# Editing a minibinder against the DIX domain of human Dixin

The target was the DIX domain of human Dixin: CTKVLYFTDRSLTPFMVNIPKRLEEVTLKDFKAAIDREGNHRYHFKALDPEFGTVKEEIFHDDDAIPGWEGKIVAWVEEDH

The starting minibinder was: GEEATIAKVKAFIAKNPDPMRSAIMMYVLRQIEEEGLPDEELEGLAAFIDEFGDGDDSAWDVYYDHLEENVGFTPEVQARLLQ

Here is the predicted structure of the unmutated complex.
């Protein structure tokens, strides 16, 4: 299982879900299904870039792989109005 | 419920030696007591303490960064909470 830690727009607290896949196999589609939030959102994920260090990477396509951070998925889920 | 989550946060603060984790929990406790939180956030907080309360510095670092960058958990606020 891959542990997911995510925040919504103005949340004061993190939310957690588990995805029953290895981290390297998790896609955005899997993430969307796991958090089960209605509406349109933008998704940023914490990642380590070898050149620039820690970054937040926006992922757009359901088939795209999600970067990991310290063995977890760390995300910000923002409403897209 | 809200009362159960408040008790959990207070218990965590009372036993946790880490100033950063305590400051996070004190900040969140104040917000719960002053303005309340939606039920899903209360549940999320309780689950986070259950899962990461005894370890996993990286999860706490992420929480700290989120609060500092997006919510107003500034170094000034942190210093006042820890007095």
């Amino acid at each position: 299982c891959t542990k997911v830690l995510y925040f919504t727009d103005r949340s004061l607290t993190p939310f957690m879900v588990n995805i029953p896949k290895r981290l390297e196999e998790v896609t955005l589609k899997d993430f969307k299904a796991a958090i089960d939030r209605e509406g349109n959102h933008r998704y940023h994920f914490k990642a380590l870039d070898p050149e620039f260090g820690t970054v937040k990477e926006e992922i757009f396509h359901d088939d795209d792989a999600i970067p990991g951070w310290e063995g977890k998925i760390v995300a910000w889920v923002e409403e897209d109005h | 419920g809200e009362e159960a989550t408040i008790a959990k946060v207070k218990a965590f603060i009372a036993k946790n030696p880490d100033p950063m984790r305590s400051a996070i929990m004190m900040y969140v406790l104040r917000q719960i007591e002053e303005e309340g939180l939606p039920d899903e956030e209360l549940e999320g907080l309780a689950a986070f303490i259950d899962e990461f309360g005894d370890g996993d510095d990286s999860a706490w670092d992420v929480y700290y960064d989120h609060l500092e960058e997006n919510v107003g958990f500034t170094p000034e606020v942190q210093a006042r909470l820890l007095q």

Every structure and outcome here was predicted by computation, and none was measured in an assay.

Step 1. Editing the binder's Glu41 to Tyr, Ala59 to Leu and Val62 to Gln was predicted to be severely damaging, so the starting sequence remained the working design. No reliable pose emerged. Glu41 had hydrogen-bonded to the target's backbone at Leu12 and Thr13, while Val62 had rested against its Leu5, Phe7, Lys46 and Val74. Losing those bonds, or putting an amide on that largely nonpolar patch, may have been responsible.

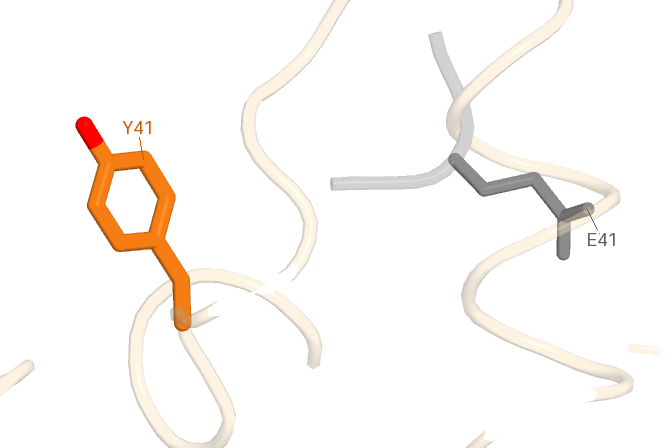
Glu41 to Tyr, with the old binder overlaid on the new pose, the old side chain gray and the new orange; target residues, otherwise blue, were too distant to draw. Dashes in these pictures mark polar contacts in a single prediction; some don't hold up in repeat predictions, and the text doesn't count them.

Step 2. With Val28 to Gln, Tyr63 to His and Gln78 to Trp, the binder scored about level with the working design, which was retained. His63 preserved the hydrogen bond to the target's Leu12 backbone but no longer reached its Phe7. Gln28 exchanged contact with target Leu12 for a hydrogen bond to neighboring Thr13, and Trp78 made no lasting contact. Gains and losses may have cancelled.

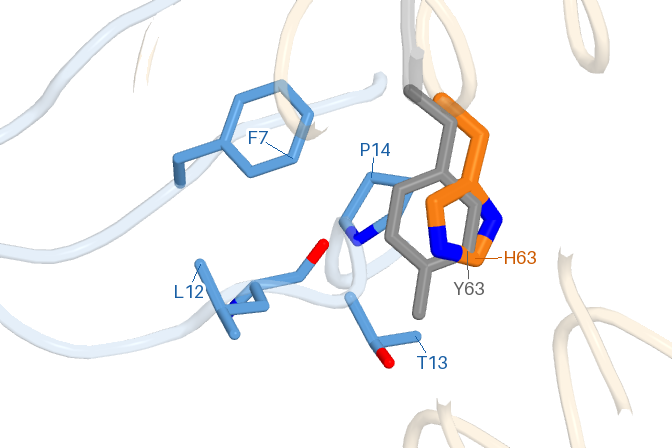
Tyr63 to His, with target Phe7, Leu12, Thr13 and Pro14.

Step 3. Phe48 to Ala, Glu51 to Tyr and Ser58 to Asn were predicted to be tolerated, without gain, and were dropped. Ala48 still touched the target's Pro14, though not its Leu5. Tyr51 lost a salt bridge to target Lys3, and Asn58 a hydrogen bond to target Lys72, but Asn58 now reached target Trp69, perhaps compensating.

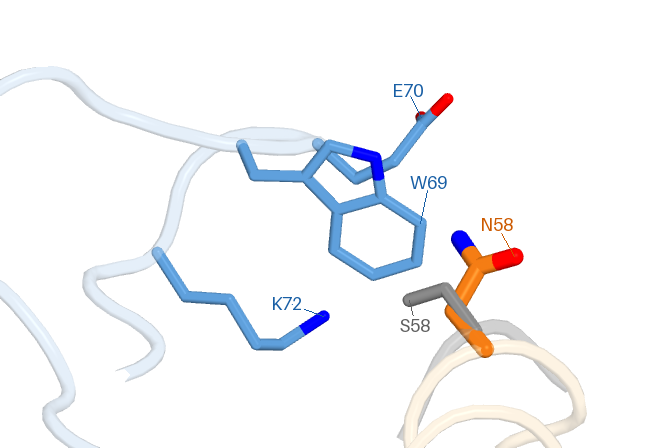
Ser58 to Asn, with target Trp69, Glu70 and Lys72.

Step 4. After Gly44 to Trp, Tyr63 to Ser and Asn70 to Val, the design was far less likely to bind, by the model, and was discarded. It could not be placed with confidence. Serine removed a ring that had covered the target's Phe7, Thr13 and Pro14, and tryptophan may have been too bulky where glycine had grazed that proline.

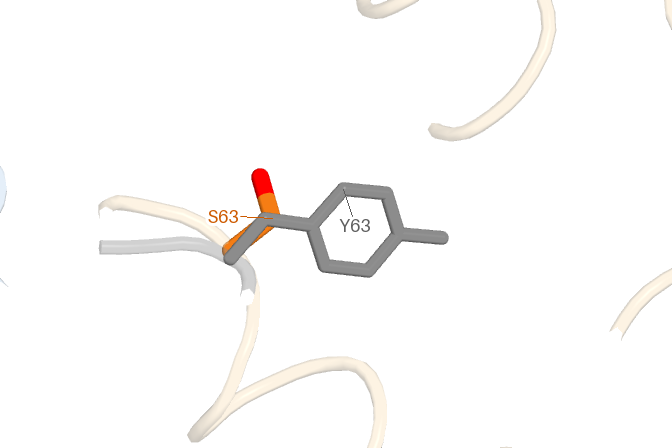
Tyr63 to Ser, with the old binder overlaid on the new pose and no target residue near enough to draw.

Step 5. Val28 to Met, Glu51 to Phe and Tyr63 to Trp improved the modelled interface slightly, and all entered the working design. Met28 stayed on target Leu12, and Trp63 reproduced the tyrosine's contacts. Phe51 kept target Met16 but gave up the salt bridge to target Lys3. Extra nonpolar surface may have helped, although no edit was isolated.

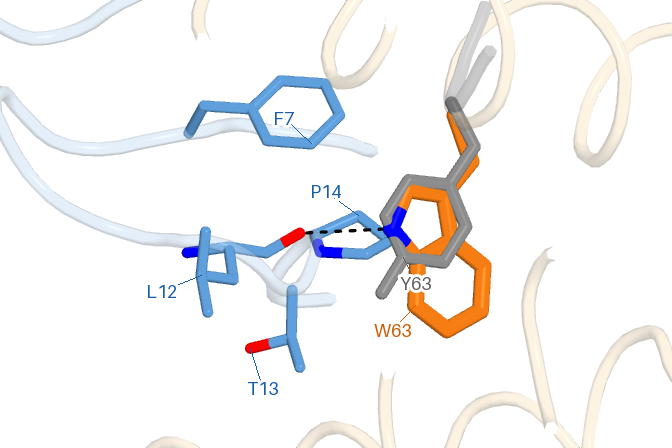
Tyr63 to Trp, with target Phe7, Leu12, Thr13 and Pro14.

Step 6. Met28 to Leu, Phe51 back to Glu and Trp63 to Phe were predicted to stabilize the complex and were carried forward. Glu51 recovered its salt bridge with the target's Lys3, a plausible contributor, while Leu28 maintained contact with its Leu12. Phe63 lay against target Thr13 and Pro14 without a backbone hydrogen bond, suggesting that this bond was dispensable.

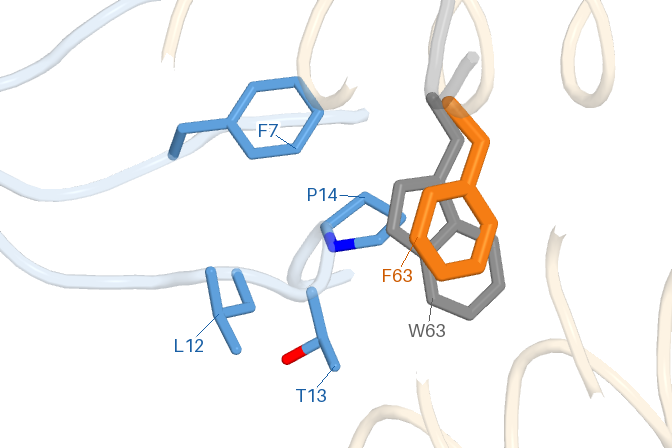
Trp63 to Phe, with target Phe7, Leu12, Thr13 and Pro14.

Step 7. Gln31 to Lys and Gly44 to Ala gave a variant that scored slightly above the working design and replaced it. Lys31 leaned on target Leu12 as glutamine had. Ala44 reached target Phe15, and the binder's Leu28 gained target Thr13. Alanine suits a helix better than glycine, and its methyl group may also have filled a small gap, but the two edits were not separated.

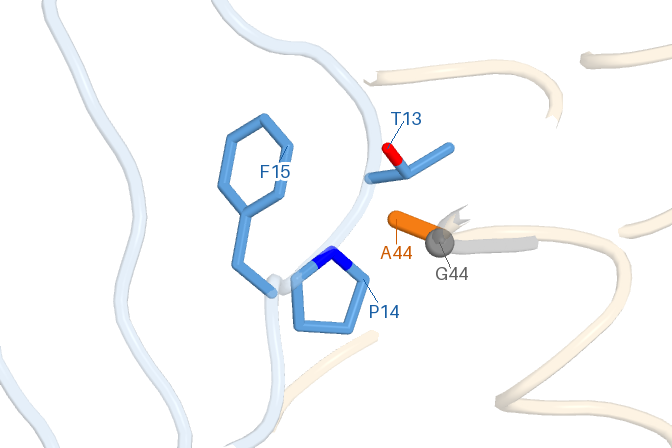
Gly44 to Ala, with target Thr13, Pro14 and Phe15.

Step 8. With Leu45 to Gln, Phe52 to Trp and Ser58 to Tyr, the modelled interface deteriorated, and the edits were dropped. Gln45 and Trp52, in the third helix, kept their predecessors' partners. Tyr58 left the target's Trp69 and Glu70 to lie against its Leu5 and Lys72, without serine's hydrogen bond to that lysine. The binder's Glu51 also lost its salt bridge, so missing polar contacts may have contributed.

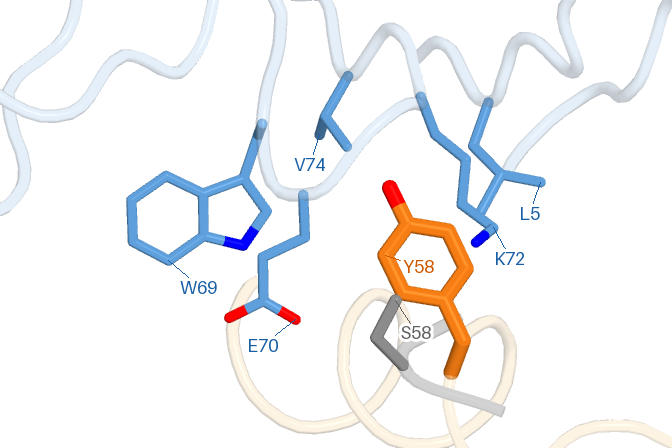
Ser58 to Tyr, with target Leu5, Trp69, Glu70, Lys72 and Val74.

Step 9. Glu51 to Asn, Asp61 to Tyr and Val71 to Met left the modelled interface about as favorable as before and were not adopted. Asn51 could not form the salt bridge to target Lys3, and Tyr61 found no steady partner. Met71, in a loop, touched the target's Arg10 as well as its Leu12, possibly offsetting the loss.

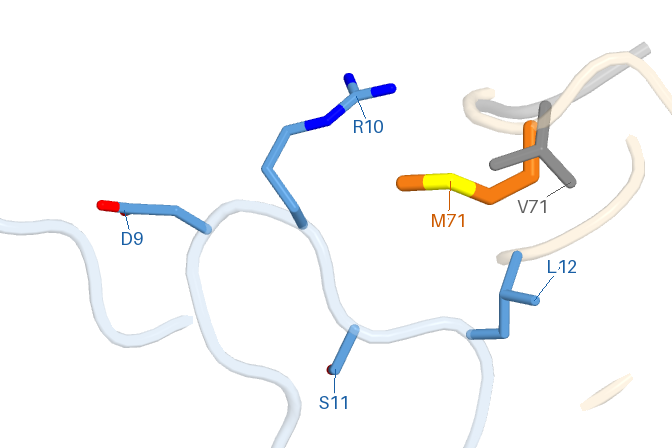
Val71 to Met, with target Asp9, Arg10, Ser11 and Leu12.

Step 10. Ala7 to Glu, Ser58 to Asp and His66 to Phe were predicted to destabilize the complex and were rejected. Glu7 lay outside the interface, but Asp58 put a negative charge beside the target's Glu70. Phe66 made nonpolar contacts in place of histidine's hydrogen bonds to the target's Trp76 and Ser11 backbone. Both repulsion and lost bonds were plausible causes.

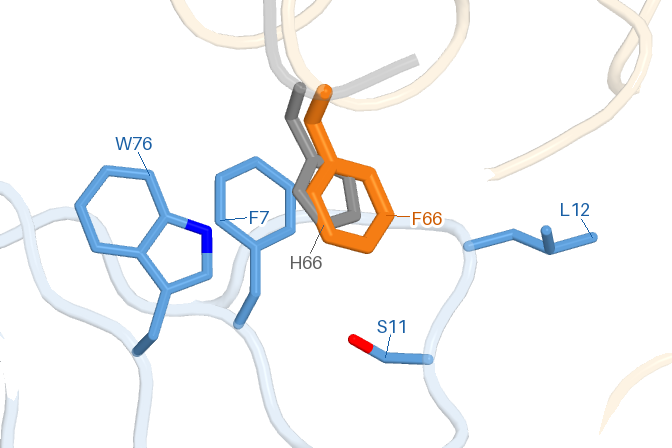
His66 to Phe, with target Phe7, Ser11, Leu12 and Trp76.

Step 11. A variant carrying Glu40 to Trp, Phe63 to Val and Asn70 to Gln scored below the working design and was set aside. Trp40 stayed on the target's Phe15 but forfeited the salt bridge to its Arg37. The smaller Val63 reached target Pro14 but no longer Thr13. Either loss could have mattered, whereas position 70 remained peripheral.

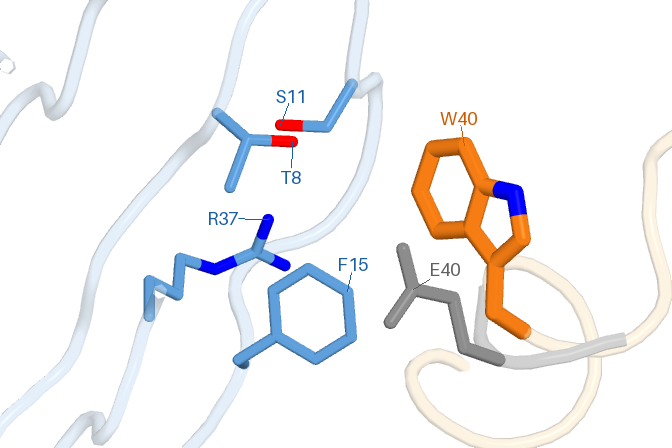
Glu40 to Trp, with target Thr8, Ser11, Phe15 and Arg37.

Step 12. Following Lys31 to Gln, Val62 to Ala and His66 to Tyr, the modelled interface deteriorated sharply, and the working design stood. Gln31 still met target Leu12, but Ala62 only brushed the nonpolar patch that valine had covered. Tyr66 bonded to the target's backbone at Thr8 and Ser11, while the binder's Glu41 lost its bonds to target Thr13. Shrinking one fourth-helix residue and enlarging another may have upset the fit.

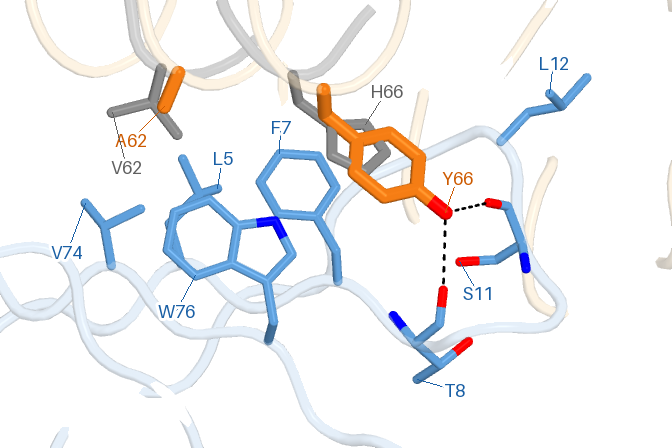
His66 to Tyr and Val62 to Ala, with target residues including Leu5, Phe7, Ser11 and Val74.

Step 13. Glu41 to Tyr, Leu45 to His and Ser58 to Asn were predicted to be highly damaging and were discarded. Tyr41 hydrogen-bonded to the target's Thr8 and Asp9 instead of its Leu12 and Thr13, and His45 bonded to that threonine. Since Asn58 had been tolerated in step 3, suspicion fell on the two third-helix edits, whose new bonds apparently could not replace the old arrangement.

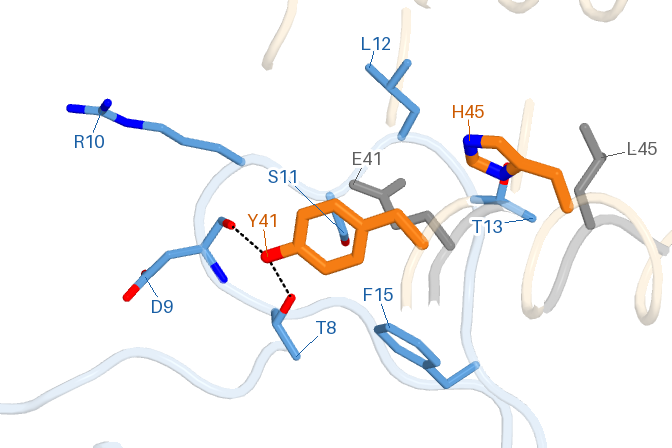
Glu41 to Tyr and Leu45 to His, with target Thr8 through Thr13 and Phe15.

Step 14. Ala47 to Asp, Phe63 to Tyr and Gln83 to Arg made the design much less likely to bind, by the model, and none was kept. With no dependable pose, contacts could not explain this. Tyrosine had occupied position 63 at the start, and Gln83 had been off the interface, leaving a new charge near the target's nonpolar Met16 as a tentative suspect.

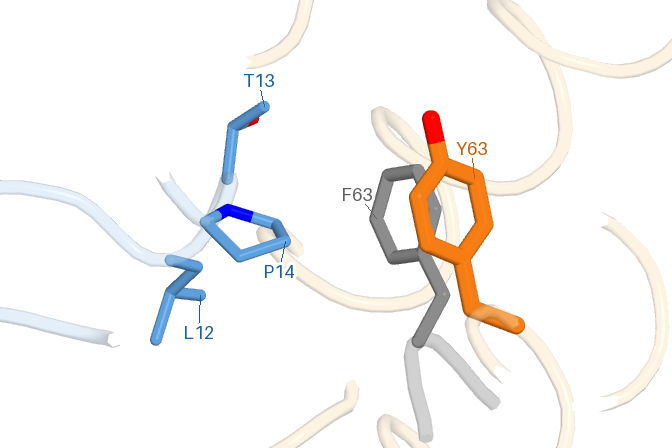
Phe63 to Tyr, with target Leu12, Thr13 and Pro14.

Step 15. Arg21 to Lys, Ala44 to Ser and Phe63 to Trp were predicted to be roughly neutral, leaving the working design unchanged. Lys21 had no steady partner. Ser44 kept target Phe15 and bonded to target Thr13, while Trp63 regained the target's Phe7 and Leu12 backbone. The binder's Leu28 and Leu45 lost target Thr13, however, perhaps balancing these gains.

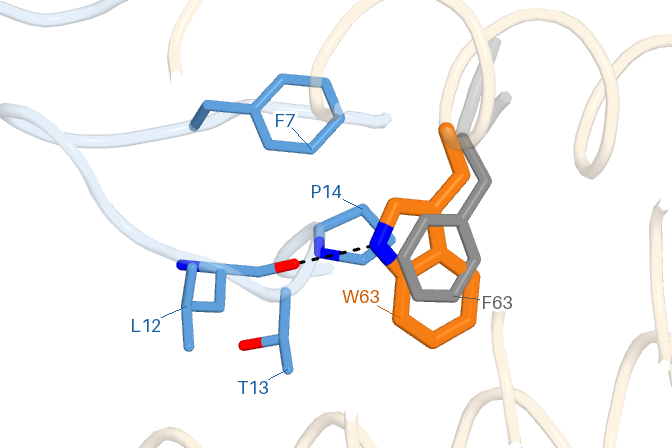
Phe63 to Trp, with target Phe7, Leu12, Thr13 and Pro14.

Step 16. With Tyr27 to Phe, Asp57 to Pro and Val62 to Thr, the binder scored below the working design and was dropped. Position 27 had no lasting contact either way. Pro57 lost a salt bridge to target Lys72, which the binder's Asp56 took over. Thr62 lost target Trp69 and brought a hydroxyl to the nonpolar patch, a possible cost despite its valine-like shape.

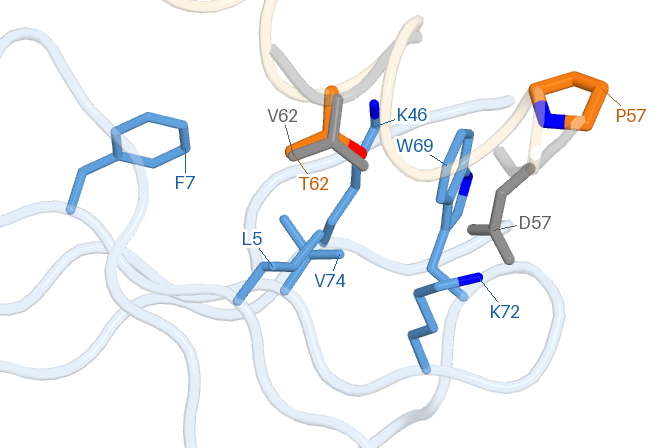
Val62 to Thr and Asp57 to Pro, with target Leu5, Phe7, Lys46, Trp69, Lys72 and Val74.

Step 17. Asp57 to Pro and Phe63 to Trp were predicted to be tolerated but not advantageous, and were not retained. The binder's Asp56 again paired with target Lys72, and Trp63 repeated its contacts from step 15. This suggested, without proving it, that Thr62 rather than Pro57 had been the liability in step 16.

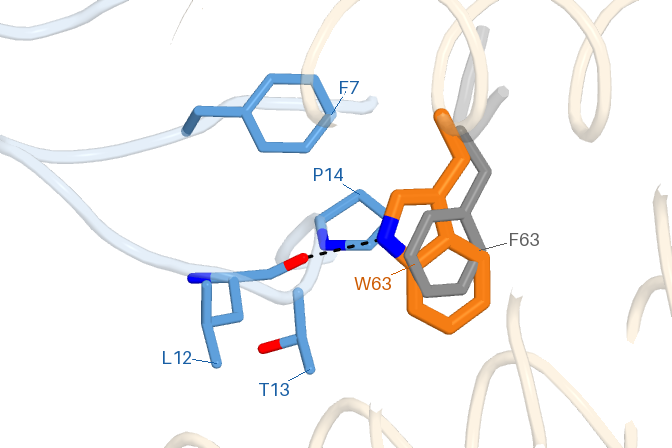
Phe63 to Trp, beside target Phe7, Leu12, Thr13 and Pro14.

The best design was the one from step 7, which scored far above the start and had a confidently predicted interface. Its net edits were Val28 to Leu, Gln31 to Lys, Gly44 to Ala and Tyr63 to Phe.

Its sequence was: GEEATIAKVKAFIAKNPDPMRSAIMMYLLRKIEEEGLPDEELEALAAFIDEFGDGDDSAWDVFYDHLEENVGFTPEVQARLLQ

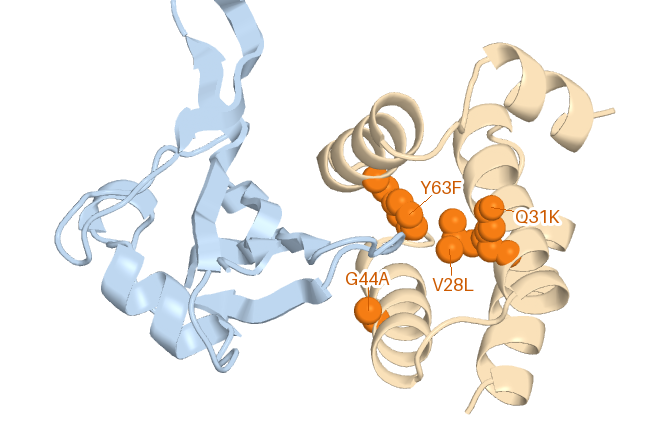
The final complex, with the target pale blue, the binder pale orange and side chains differing from the start as orange spheres.

The predictions favored a binder that enclosed the target's stretch from Ser11 to Phe15. The binder's Leu28, Lys31, Leu37, Leu67 and Val71 surrounded target Leu12, with Leu45 on target Thr13. Position 63 suited an aromatic ring over target Thr13 and Pro14, and position 44 a small side chain beside target Phe15. Glu41 and His66 supplied hydrogen bonds to the target's loop backbone, while Val62 covered the strand patch of target Leu5, Phe7 and Val74. Binder acids at 40, 51 and either 56 or 57 paired with target Arg37, Lys3 and Lys72, respectively, although those at 51 and 57 appeared replaceable.

The predictions disfavored tyrosine at binder position 41, polar replacements at 45, smaller or polar residues at 62, small residues at 63, larger rings at 66 and an acid at 58 beside target Glu70. Tryptophan at 40 or 44 and aspartate at 47 were also suspect. Because every step combined edits, each of these preferences remained an inference.